Side-chain edits in a nanobody directed at a FliG C-terminal domain protein

The surface covered by the binder was largely helical, with a stretch of hydrophobic side chains and a polar region of serines and charged residues. It belonged to the flagellar motor switch protein FliG C-terminal domain-containing protein of a Clostridiales bacterium. All structures and outcomes described here were computed, and none was measured by experiment.

Target sequence: MQLDNDTLRKLLELDDESFRSIIRKISIAAGADQAKTEAFASDVSGIKRSLSKMTPAQAEKILNTAGKEKSDEILRIIKGGR

Starting nanobody (VHH) sequence: EVQLVESGGGLVQAGGSLRLSCAASGRTFIIDAMGWFRQAPGKERTFVARIRWDDGSTYYADSVKGRFTISRDNAKNTVYLQMNSLKPEDTAIYYCAAMNYLSFLQLEIYWGQGTQVTVSS

The predicted pose of the binder on its target:
């Protein structure tokens, strides 16, 4: 699966609570514990701002640092899959 | 390389107030946000509140909204938690946290040693 501009745009256009839910899922899939997951979830606007400054290639590069299995799962979450 | 020192914990009656402080030192220029978490006996550490360093925006756990207020003094690298209308359920060790959001996937989080808050009925 690949990350493209349309997927990033749709993700960034979510309301804060929908985006927060996705951030929690991503954090859990990346292996973060509950405290770190809630730290991420507490700063939706900051994470949106950071993500909005990235190309899809840059975001995918960061995603791939998690390893193949985790990055595939995170991509499914971002694209609305499971 | 960020050190955090909490203070202000103690014993208080239900309905009372406490103000926690947390001073940051070291490589403080990397801090994007500071906040508070708490850990009740036998439970996991849970989120309480955070304040963003750049614009001062705040976010609170539902359980503390309207009762707790987080604030900051950027010149002193210090965050405060004003806790009002305290309940026995607020009894916990309160940990200061400093967060550096490196990316949407990478977070550095620095913890204080914690300060005990005990609310008696």
């Amino acid at each position: 699966m690949q990350l493209d501009n349309d997927t990033l745009r749709k993700l960034l256009e979510l309301d804060d609570e929908s985006f927060r839910s996705i951030i929690r899922k991503i954090s859990i899939a990346a292996g973060a514990d509950q405290a770190k997951t809630e730290a991420f979830a507490s700063d939706v606007s900051g994470i949106k701002r950071s993500l909005s400054k990235m190309t899809p290639a840059q975001a995918e590069k960061i995603l791939n640092t998690a390893g193949k299995e985790k990055s595939d799962e995170i991509l499914r979450i971002i694209k609305g899959g499971r | 390389e960020v050190q955090l020192v909490e203070s202000g914990g103690g014993l208080v009656q239900a309905g009372g107030s406490l103000r926690l402080s947390c001073a940051a030192s070291g490589r403080t220029f990397i801090i994007d946000a500071m906040g508070w978490f708490r850990q009740a006996p036998g439970k996991e550490r849970t989120f309480v509140a955070r304040i963003r360093w750049d614009d001062g925006s705040t976010y609170y756990a539902d359980s503390v909204k309207g009762r707790f207020t987080i604030s900051r003094d950027n010149a002193k690298n210090t965050v405060y938690l004003q806790m009002n209308s305290l309940k026995p359920e607020d009894t916990a060790i309160y940990y200061c946290a400093a967060m550096n959001y490196l990316s949407f996937l990478q977070l550095e989080i620095y913890w204080g040693q914690g300060t005990q808050v005990t609310v008696s009925s």

Residues are numbered sequentially along each chain, without an antibody numbering scheme. At the start, the binder's CDR3 loop covered target Ala39, Phe40, Leu51, Ile62 and Leu63, while CDR2 faced target Arg20, Ser42, Asp43 and Arg49. The framework rested on the helix carrying target Ala35 and Glu38. Each round edited the running best and was compared with it.

Round 1. Predicted affinity fell sharply for the variant with Tyr59 to Phe in CDR2 and Leu107 to Arg in CDR3. Without its hydroxyl, residue 59 left target Arg20 and only grazed Ser42. Leu107 had lain against target Lys36 and Phe40, whereas the arginine met Ala30 instead, perhaps because a positive charge was unwelcome beside the lysine. Neither edit was kept.

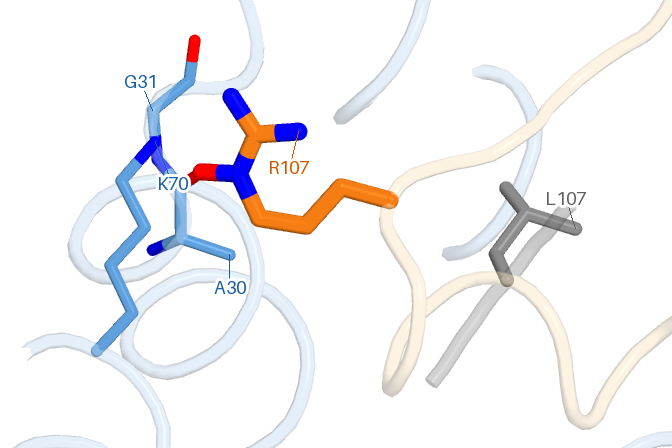
Leu107 to Arg near target Ala30, Gly31 and Lys70, with the old binder laid onto the new pose, the old side chain gray, the new one orange and target residues blue. Only one of the repeated predictions is pictured each time, with dashes for its possible hydrogen bonds; the text counts only contacts that most of the models share.

Round 2. The variant with Met99 to Phe and Ile109 to Tyr, both in CDR3, was modelled as a much weaker binder than the running best. Tyr109 retained target Lys36 and added Phe40, but Phe99 lost the methionine's contact with target Ala39. Binder Tyr101 and Leu105 also left target Phe40 and Leu63, respectively, suggesting that the added bulk had disturbed the loop. Both edits were dropped.

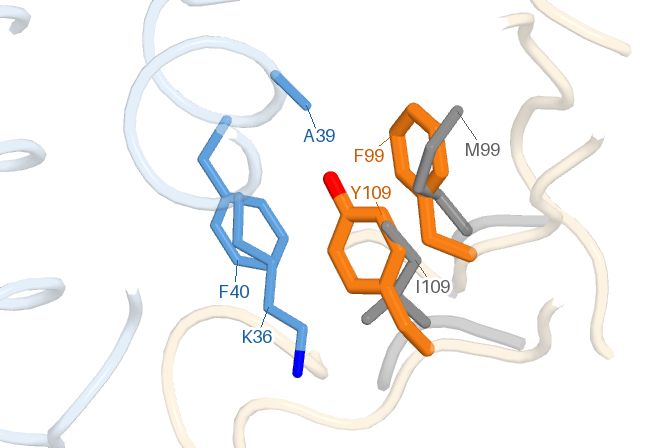
Ile109 to Tyr and Met99 to Phe near target Lys36, Ala39 and Phe40, with the old binder laid onto the new pose.

Round 3. With Arg52 to Asn and Tyr59 to Glu in CDR2, the running best was expected to remain the better binder. Asn52 could not replace the arginine's salt bridge to target Asp43 and lost its hydrogen bond to Ser45. Glu59 gave up the tyrosine's packing and set a negative charge near that same aspartate. The discarded pair probably made a poorer electrostatic match.

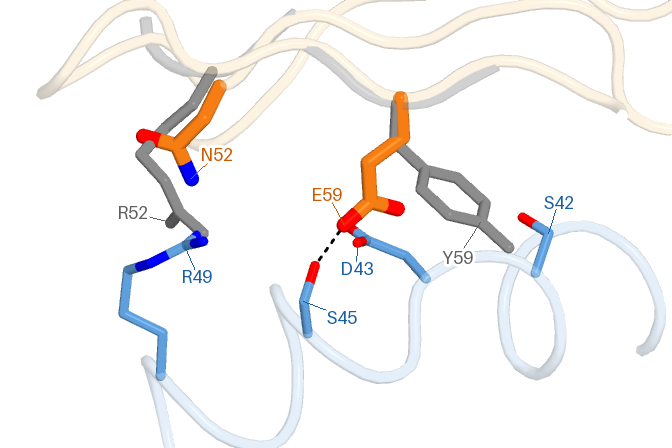
Arg52 to Asn and Tyr59 to Glu near target Ser42, Asp43, Ser45 and Arg49, with the old binder laid onto the new pose.

Round 4. Predicted affinity went down with Ser103 to Thr and Phe104 to Ile in CDR3. The phenyl ring had nestled against target Leu51, Ala59 and Ile62, while the isoleucine reached only Ile47. Thr103 also lost the serine's contact with target Ile62. These β-branched side chains seemed to fit the hydrophobic patch less well, and they were not retained.

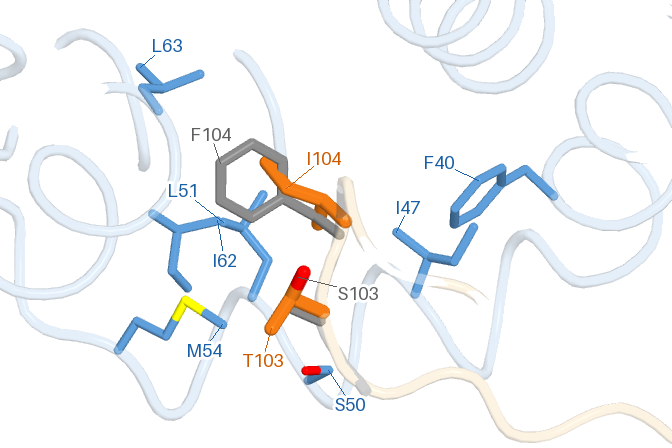
Phe104 to Ile and Ser103 to Thr near target Ile47, Leu51 and Ile62.

Round 5. The variant with Asp55 to Glu in CDR2, and Tyr101 to Leu and Gln106 to Tyr in CDR3, was predicted to bind far more weakly. It could not be placed reliably, so its contacts were unknown. Removing the ring that had covered target Ala39, Phe40 and Asp43 was a possible cause, though not an isolated one. The running best stood.

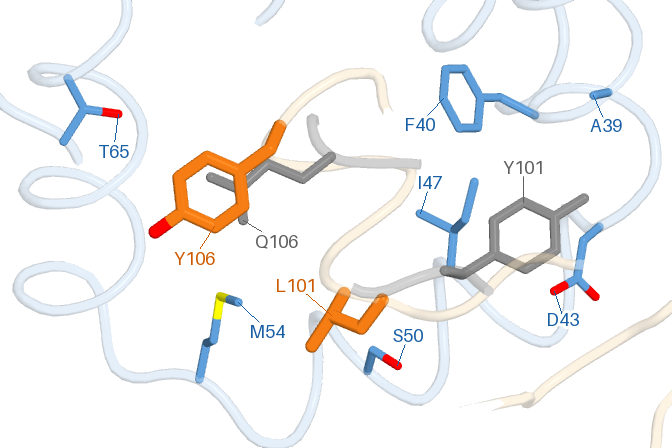
Tyr101 to Leu and Gln106 to Tyr with target Ala39, Phe40, Asp43 and Thr65.

Round 6. With Asp55 to Glu, Tyr101 to Phe and Ser103 to Asn, the running best was outperformed in predicted binding. Asp55 had scarcely reached target Arg49, and the longer glutamate formed a salt bridge with it. Phe101 still covered target Ala39, Phe40 and Asp43, although the tyrosine's hydrogen bonds to Ser42 and the Ala39 backbone disappeared, as did the bond from binder Arg52 to target Ser45. Asn103 stayed against target Ile62. The new charge pair may have offset these losses, but no edit could be credited alone. All three were carried forward.

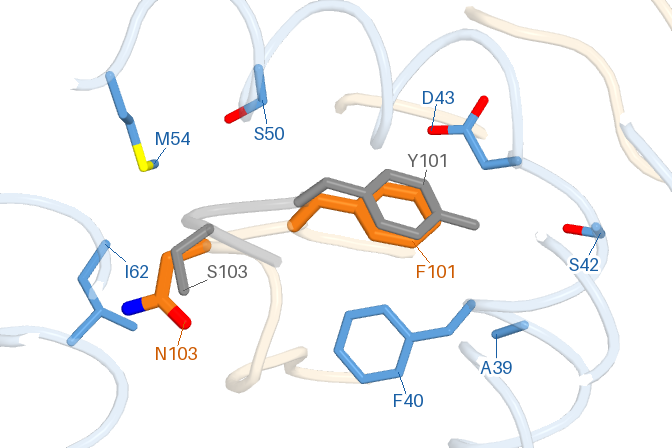
Tyr101 to Phe and Ser103 to Asn near target Ala39, Phe40, Ser42, Asp43 and Ile62.

Round 7. Predicted affinity went up with Asn100 to Lys and Leu102 to Thr in CDR3. Neither position had a lasting contact with the target before or after. Binder Leu107 newly touched target Ala39, which might reflect an adjustment of the loop, but the contacts did not really explain the gain. Both edits were retained.

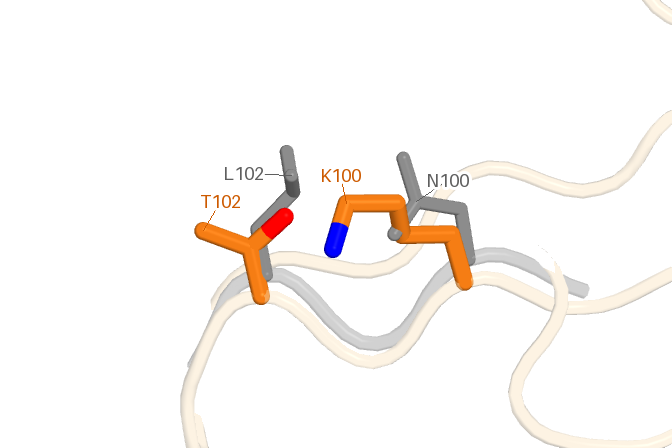
Asn100 to Lys and Leu102 to Thr, with no target residue close enough to be drawn.

Round 8. The variant with Leu105 to Phe and Leu107 to Met in CDR3 was computed to be a much weaker binder. Phe105 kept target Ile62, Leu63 and Ile74 and added Ile26 and Ala66, while Met107 kept the leucine's partners. However, binder Phe101 left target Ala39, and binder Ile109 left target Ala35. Extra packing at one point may have unseated the loop elsewhere, and the pair was rejected.

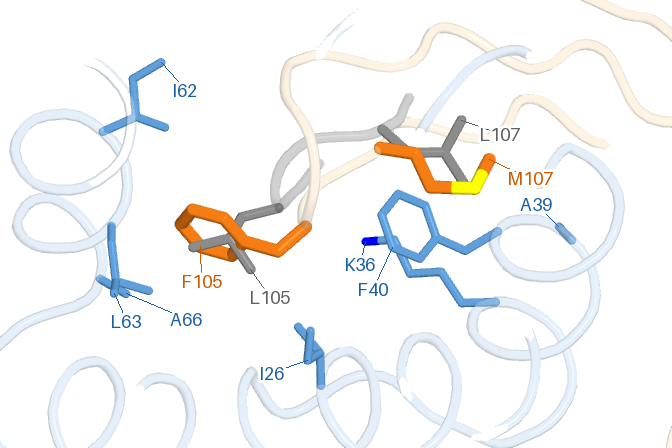
Leu105 to Phe and Leu107 to Met near target Ile26, Lys36, Phe40, Ile62 and Ala66.

Round 9. Predicted affinity dropped steeply with Tyr59 to Phe and Phe104 to Tyr. No dependable arrangement of the complex emerged. In the running best, Tyr59 hydrogen-bonded to target Arg20, and Phe104 sat among target Leu51, Met54, Ala59, Ile62 and Leu63. The edits thus removed a hydroxyl that had a partner and added one in nonpolar surroundings, either of which could have been costly. Neither was adopted.

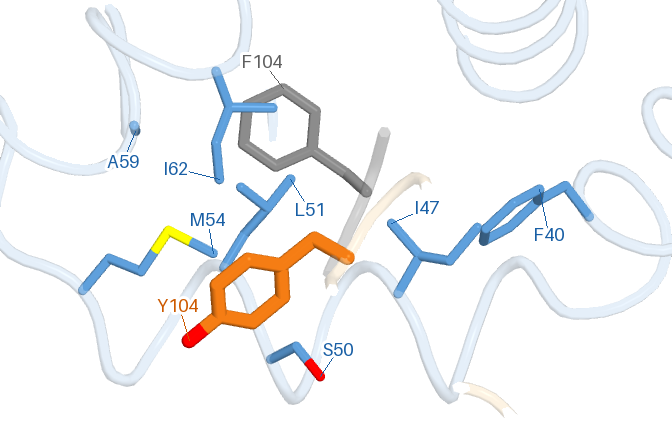
Phe104 to Tyr with target Leu51, Met54, Ala59 and Ile62.

Round 10. The variant with Tyr59 to Ile, Phe104 to Tyr and Ile109 to Gln was a far weaker binder in the prediction. Its position on the target was uncertain. Isoleucine could not hydrogen-bond to target Arg20, residue 104 again carried a hydroxyl, and a polar amide replaced the side chain that had rested on target Ala35 and Lys36. Any of these might have contributed, and all were discarded.

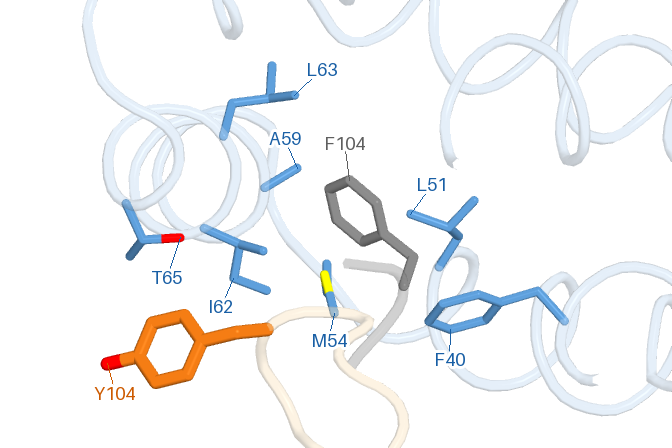
Phe104 to Tyr with target Leu51, Met54, Ile62 and Leu63, the variant laid onto the earlier design's pose.

Round 11. With Tyr59 to His and Met99 to Leu, the running best remained by far the better predicted binder. Leu99 sat more closely against target Ala39 than the methionine had. His59 kept target Ser42 but lost Arg20, and binder Ile109 slipped off target Ala35. The shorter ring probably could not span the distance to the arginine. Both edits were set aside.

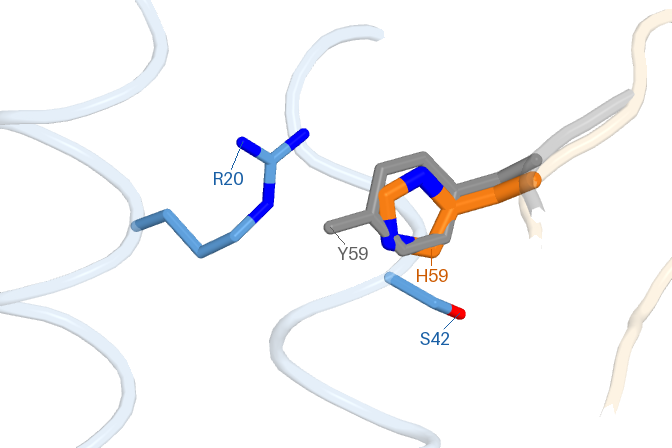
Tyr59 to His near target Arg20 and Ser42.

Round 12. Computed affinity fell a long way with Phe101 to Tyr and Leu105 to Tyr. Tyr105 kept the leucine's partners, added target Ala30 and Ala66, and hydrogen-bonded to target Thr65 and the Ile62 backbone. Yet binder residues 101 and 109 lost target Ala39 and Ala35, respectively. The same losses had accompanied a ring at 105 in round 8, hinting that it was too bulky there. Neither edit was kept.

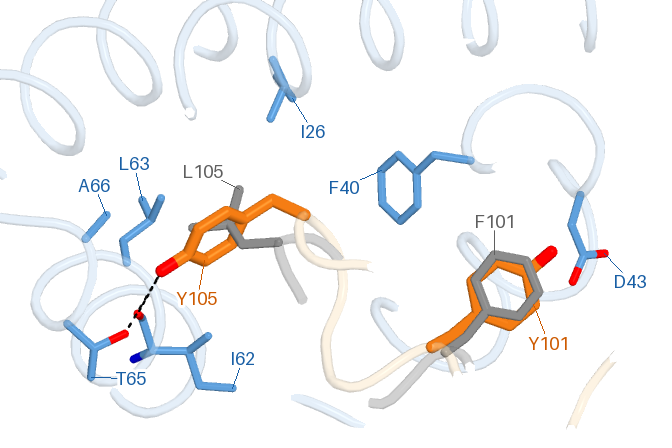
Leu105 to Tyr and Phe101 to Tyr near target Phe40, Asp43, Ile62 and Thr65.

Round 13. The variant with Arg52 to Trp and Asn103 to Asp was expected to bind much more weakly than the running best. With no trustworthy model of the complex, only the old contacts offered clues. Tryptophan could not preserve the salt bridge to target Asp43, and aspartate put a charge at a position that had touched target Ile62. The edits went no further.

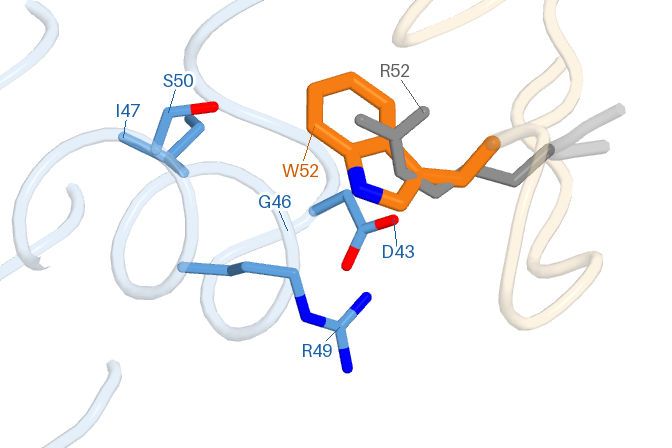
Arg52 to Trp with target Asp43, Gly46 and Arg49.

Round 14. With Arg50 to Gln and Arg52 to Phe in CDR2, together with Asn103 to Asp, the running best stayed far ahead in predicted binding. The variant's placement was unresolved. Arg50 had hydrogen-bonded to the backbone of target Ser42, and Arg52 had paired with target Asp43. Removing both positive charges plausibly hurt, although Asp103, shared with round 13, could also have been responsible. None was carried forward.

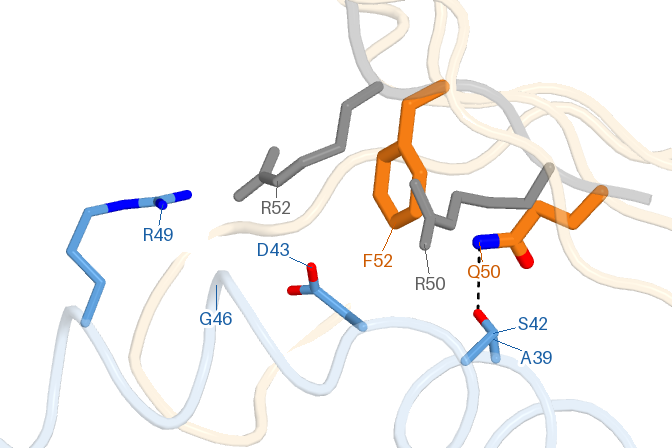
Arg52 to Phe and Arg50 to Gln with target Ser42, Asp43 and Arg49.

Round 15. Predicted affinity declined greatly with Arg50 to His, Glu55 to Leu and Leu105 to Pro. No binding mode could be assigned with confidence. The replaced residues had supplied the hydrogen bond to target Ser42, the salt bridge to target Arg49 and packing against target Ile62, Leu63 and Ile74. Proline may also have distorted the CDR3 backbone. All three were dropped.

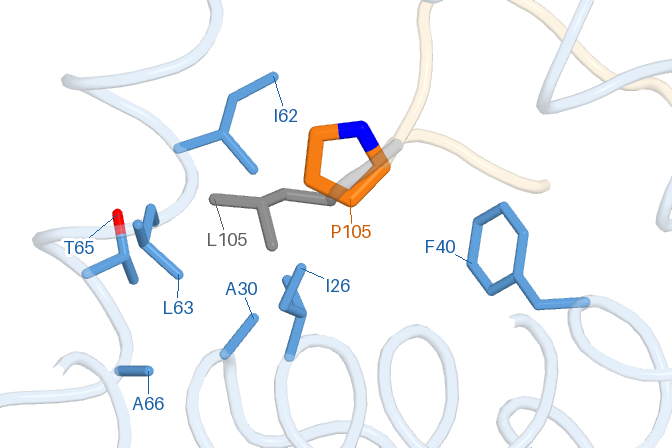
Leu105 to Pro with target Ile26, Ile62, Leu63 and Ala66.

Round 16. The variant with Asn103 to Ser and Phe104 to Trp was modelled as a weaker binder. Ser103 still touched target Ile62. Trp104 exchanged target Leu63 for Ile78 and hydrogen-bonded to the Ala59 backbone, but binder Leu105 and Ile109 lost target Ile74 and Ala35, respectively. The larger ring apparently fitted at its neighbours' expense, and the running best was unchanged.

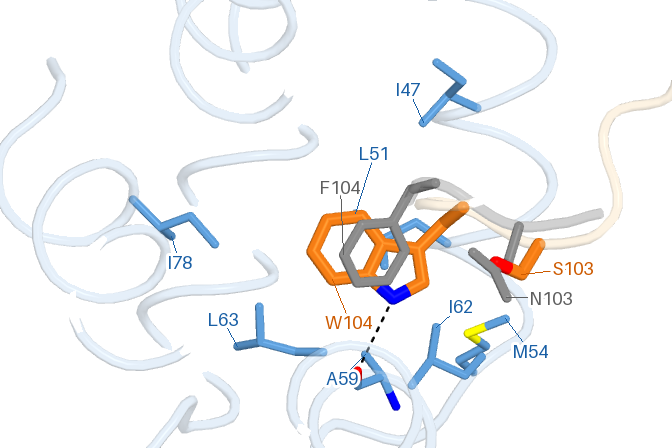
Phe104 to Trp and Asn103 to Ser near target Leu51, Ala59, Ile62 and Ile78.

Round 17. With Gln106 to Tyr and Leu107 to Ala, the running best was surpassed in predicted binding. Leu107 had leaned on target Lys36, Ala39 and Phe40. The alanine kept Phe40 and formed a hydrogen bond to Lys36 through its own backbone, perhaps because a small side chain let the main chain approach. Tyr106 only brushed target Phe40, as the glutamine had, along with Thr65 and Ala66. Both edits were kept, their separate contributions unknown.

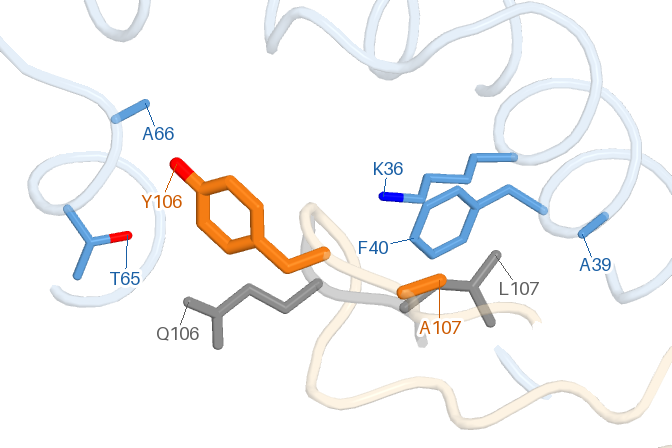
Leu107 to Ala and Gln106 to Tyr near target Lys36, Phe40, Thr65 and Ala66.

Round 18. Predicted affinity went down with Ala33 to Ser in CDR1, together with Phe101 to Leu and Ala107 to Leu. Residue 33 made no persistent contact in either form. Leu101 kept target Phe40 but traded Ala39 and Asp43 for Gly46 and Ile47, while Leu107 lost the backbone hydrogen bond to target Lys36. Either CDR3 edit might have accounted for the decline, and the variant was not adopted.

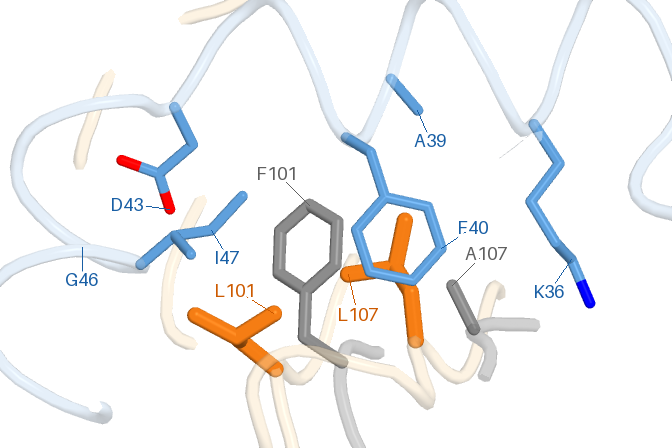
Phe101 to Leu and Ala107 to Leu near target Lys36, Ala39, Phe40, Asp43 and Ile47.

The best design overall came from round 17. It carried Asp55 to Glu, Asn100 to Lys, Tyr101 to Phe, Leu102 to Thr, Ser103 to Asn, Gln106 to Tyr and Leu107 to Ala. It was predicted to bind far better than the starting nanobody, and its interface was modelled with confidence.

Final sequence: EVQLVESGGGLVQAGGSLRLSCAASGRTFIIDAMGWFRQAPGKERTFVARIRWDEGSTYYADSVKGRFTISRDNAKNTVYLQMNSLKPEDTAIYYCAAMKFTNFLYAEIYWGQGTQVTVSS

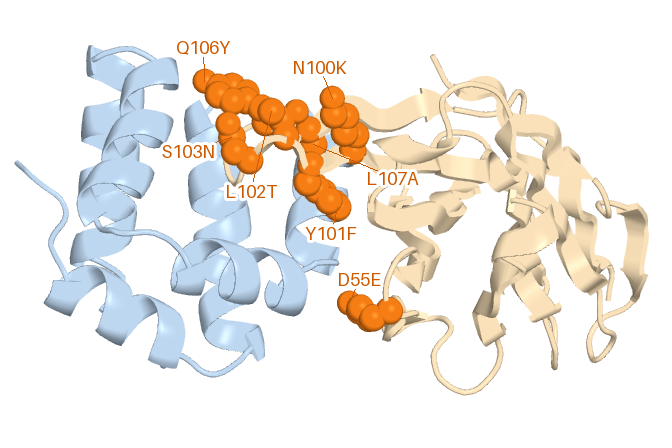
The whole final complex, with the target pale blue, the binder pale orange and the side chains that differ from the start shown as orange spheres.

Because edits always came in groups, the preferences of single positions remained inferences. In CDR3, the predictions favored hydrophobic side chains of closely matched size: Phe101 over target Ala39 and Phe40, Phe104 in the patch around target Leu51 and Ile62, and Leu105 against target Leu63 and Ile74. They also favored a neutral Asn103 beside target Ile62, a small Ala107 with its backbone bonded to target Lys36, and Ile109 on target Ala35. The unedited framework residues Phe37, Phe47 and Trp111 covered the adjoining helix surface.

In CDR2, the predictions favored polar complementarity, with binder Arg50 bonded to the target Ser42 backbone, Arg52 paired with target Asp43, Glu55 with target Arg49, and Tyr59 bonded to target Arg20. They disfavored variants that replaced those residues, put leucine at 101, exchanged Phe104, placed a ring at 105, or introduced aspartate at 103 or arginine at 107. Added contacts from larger side chains did not improve predicted binding when established contacts were lost elsewhere in the loop.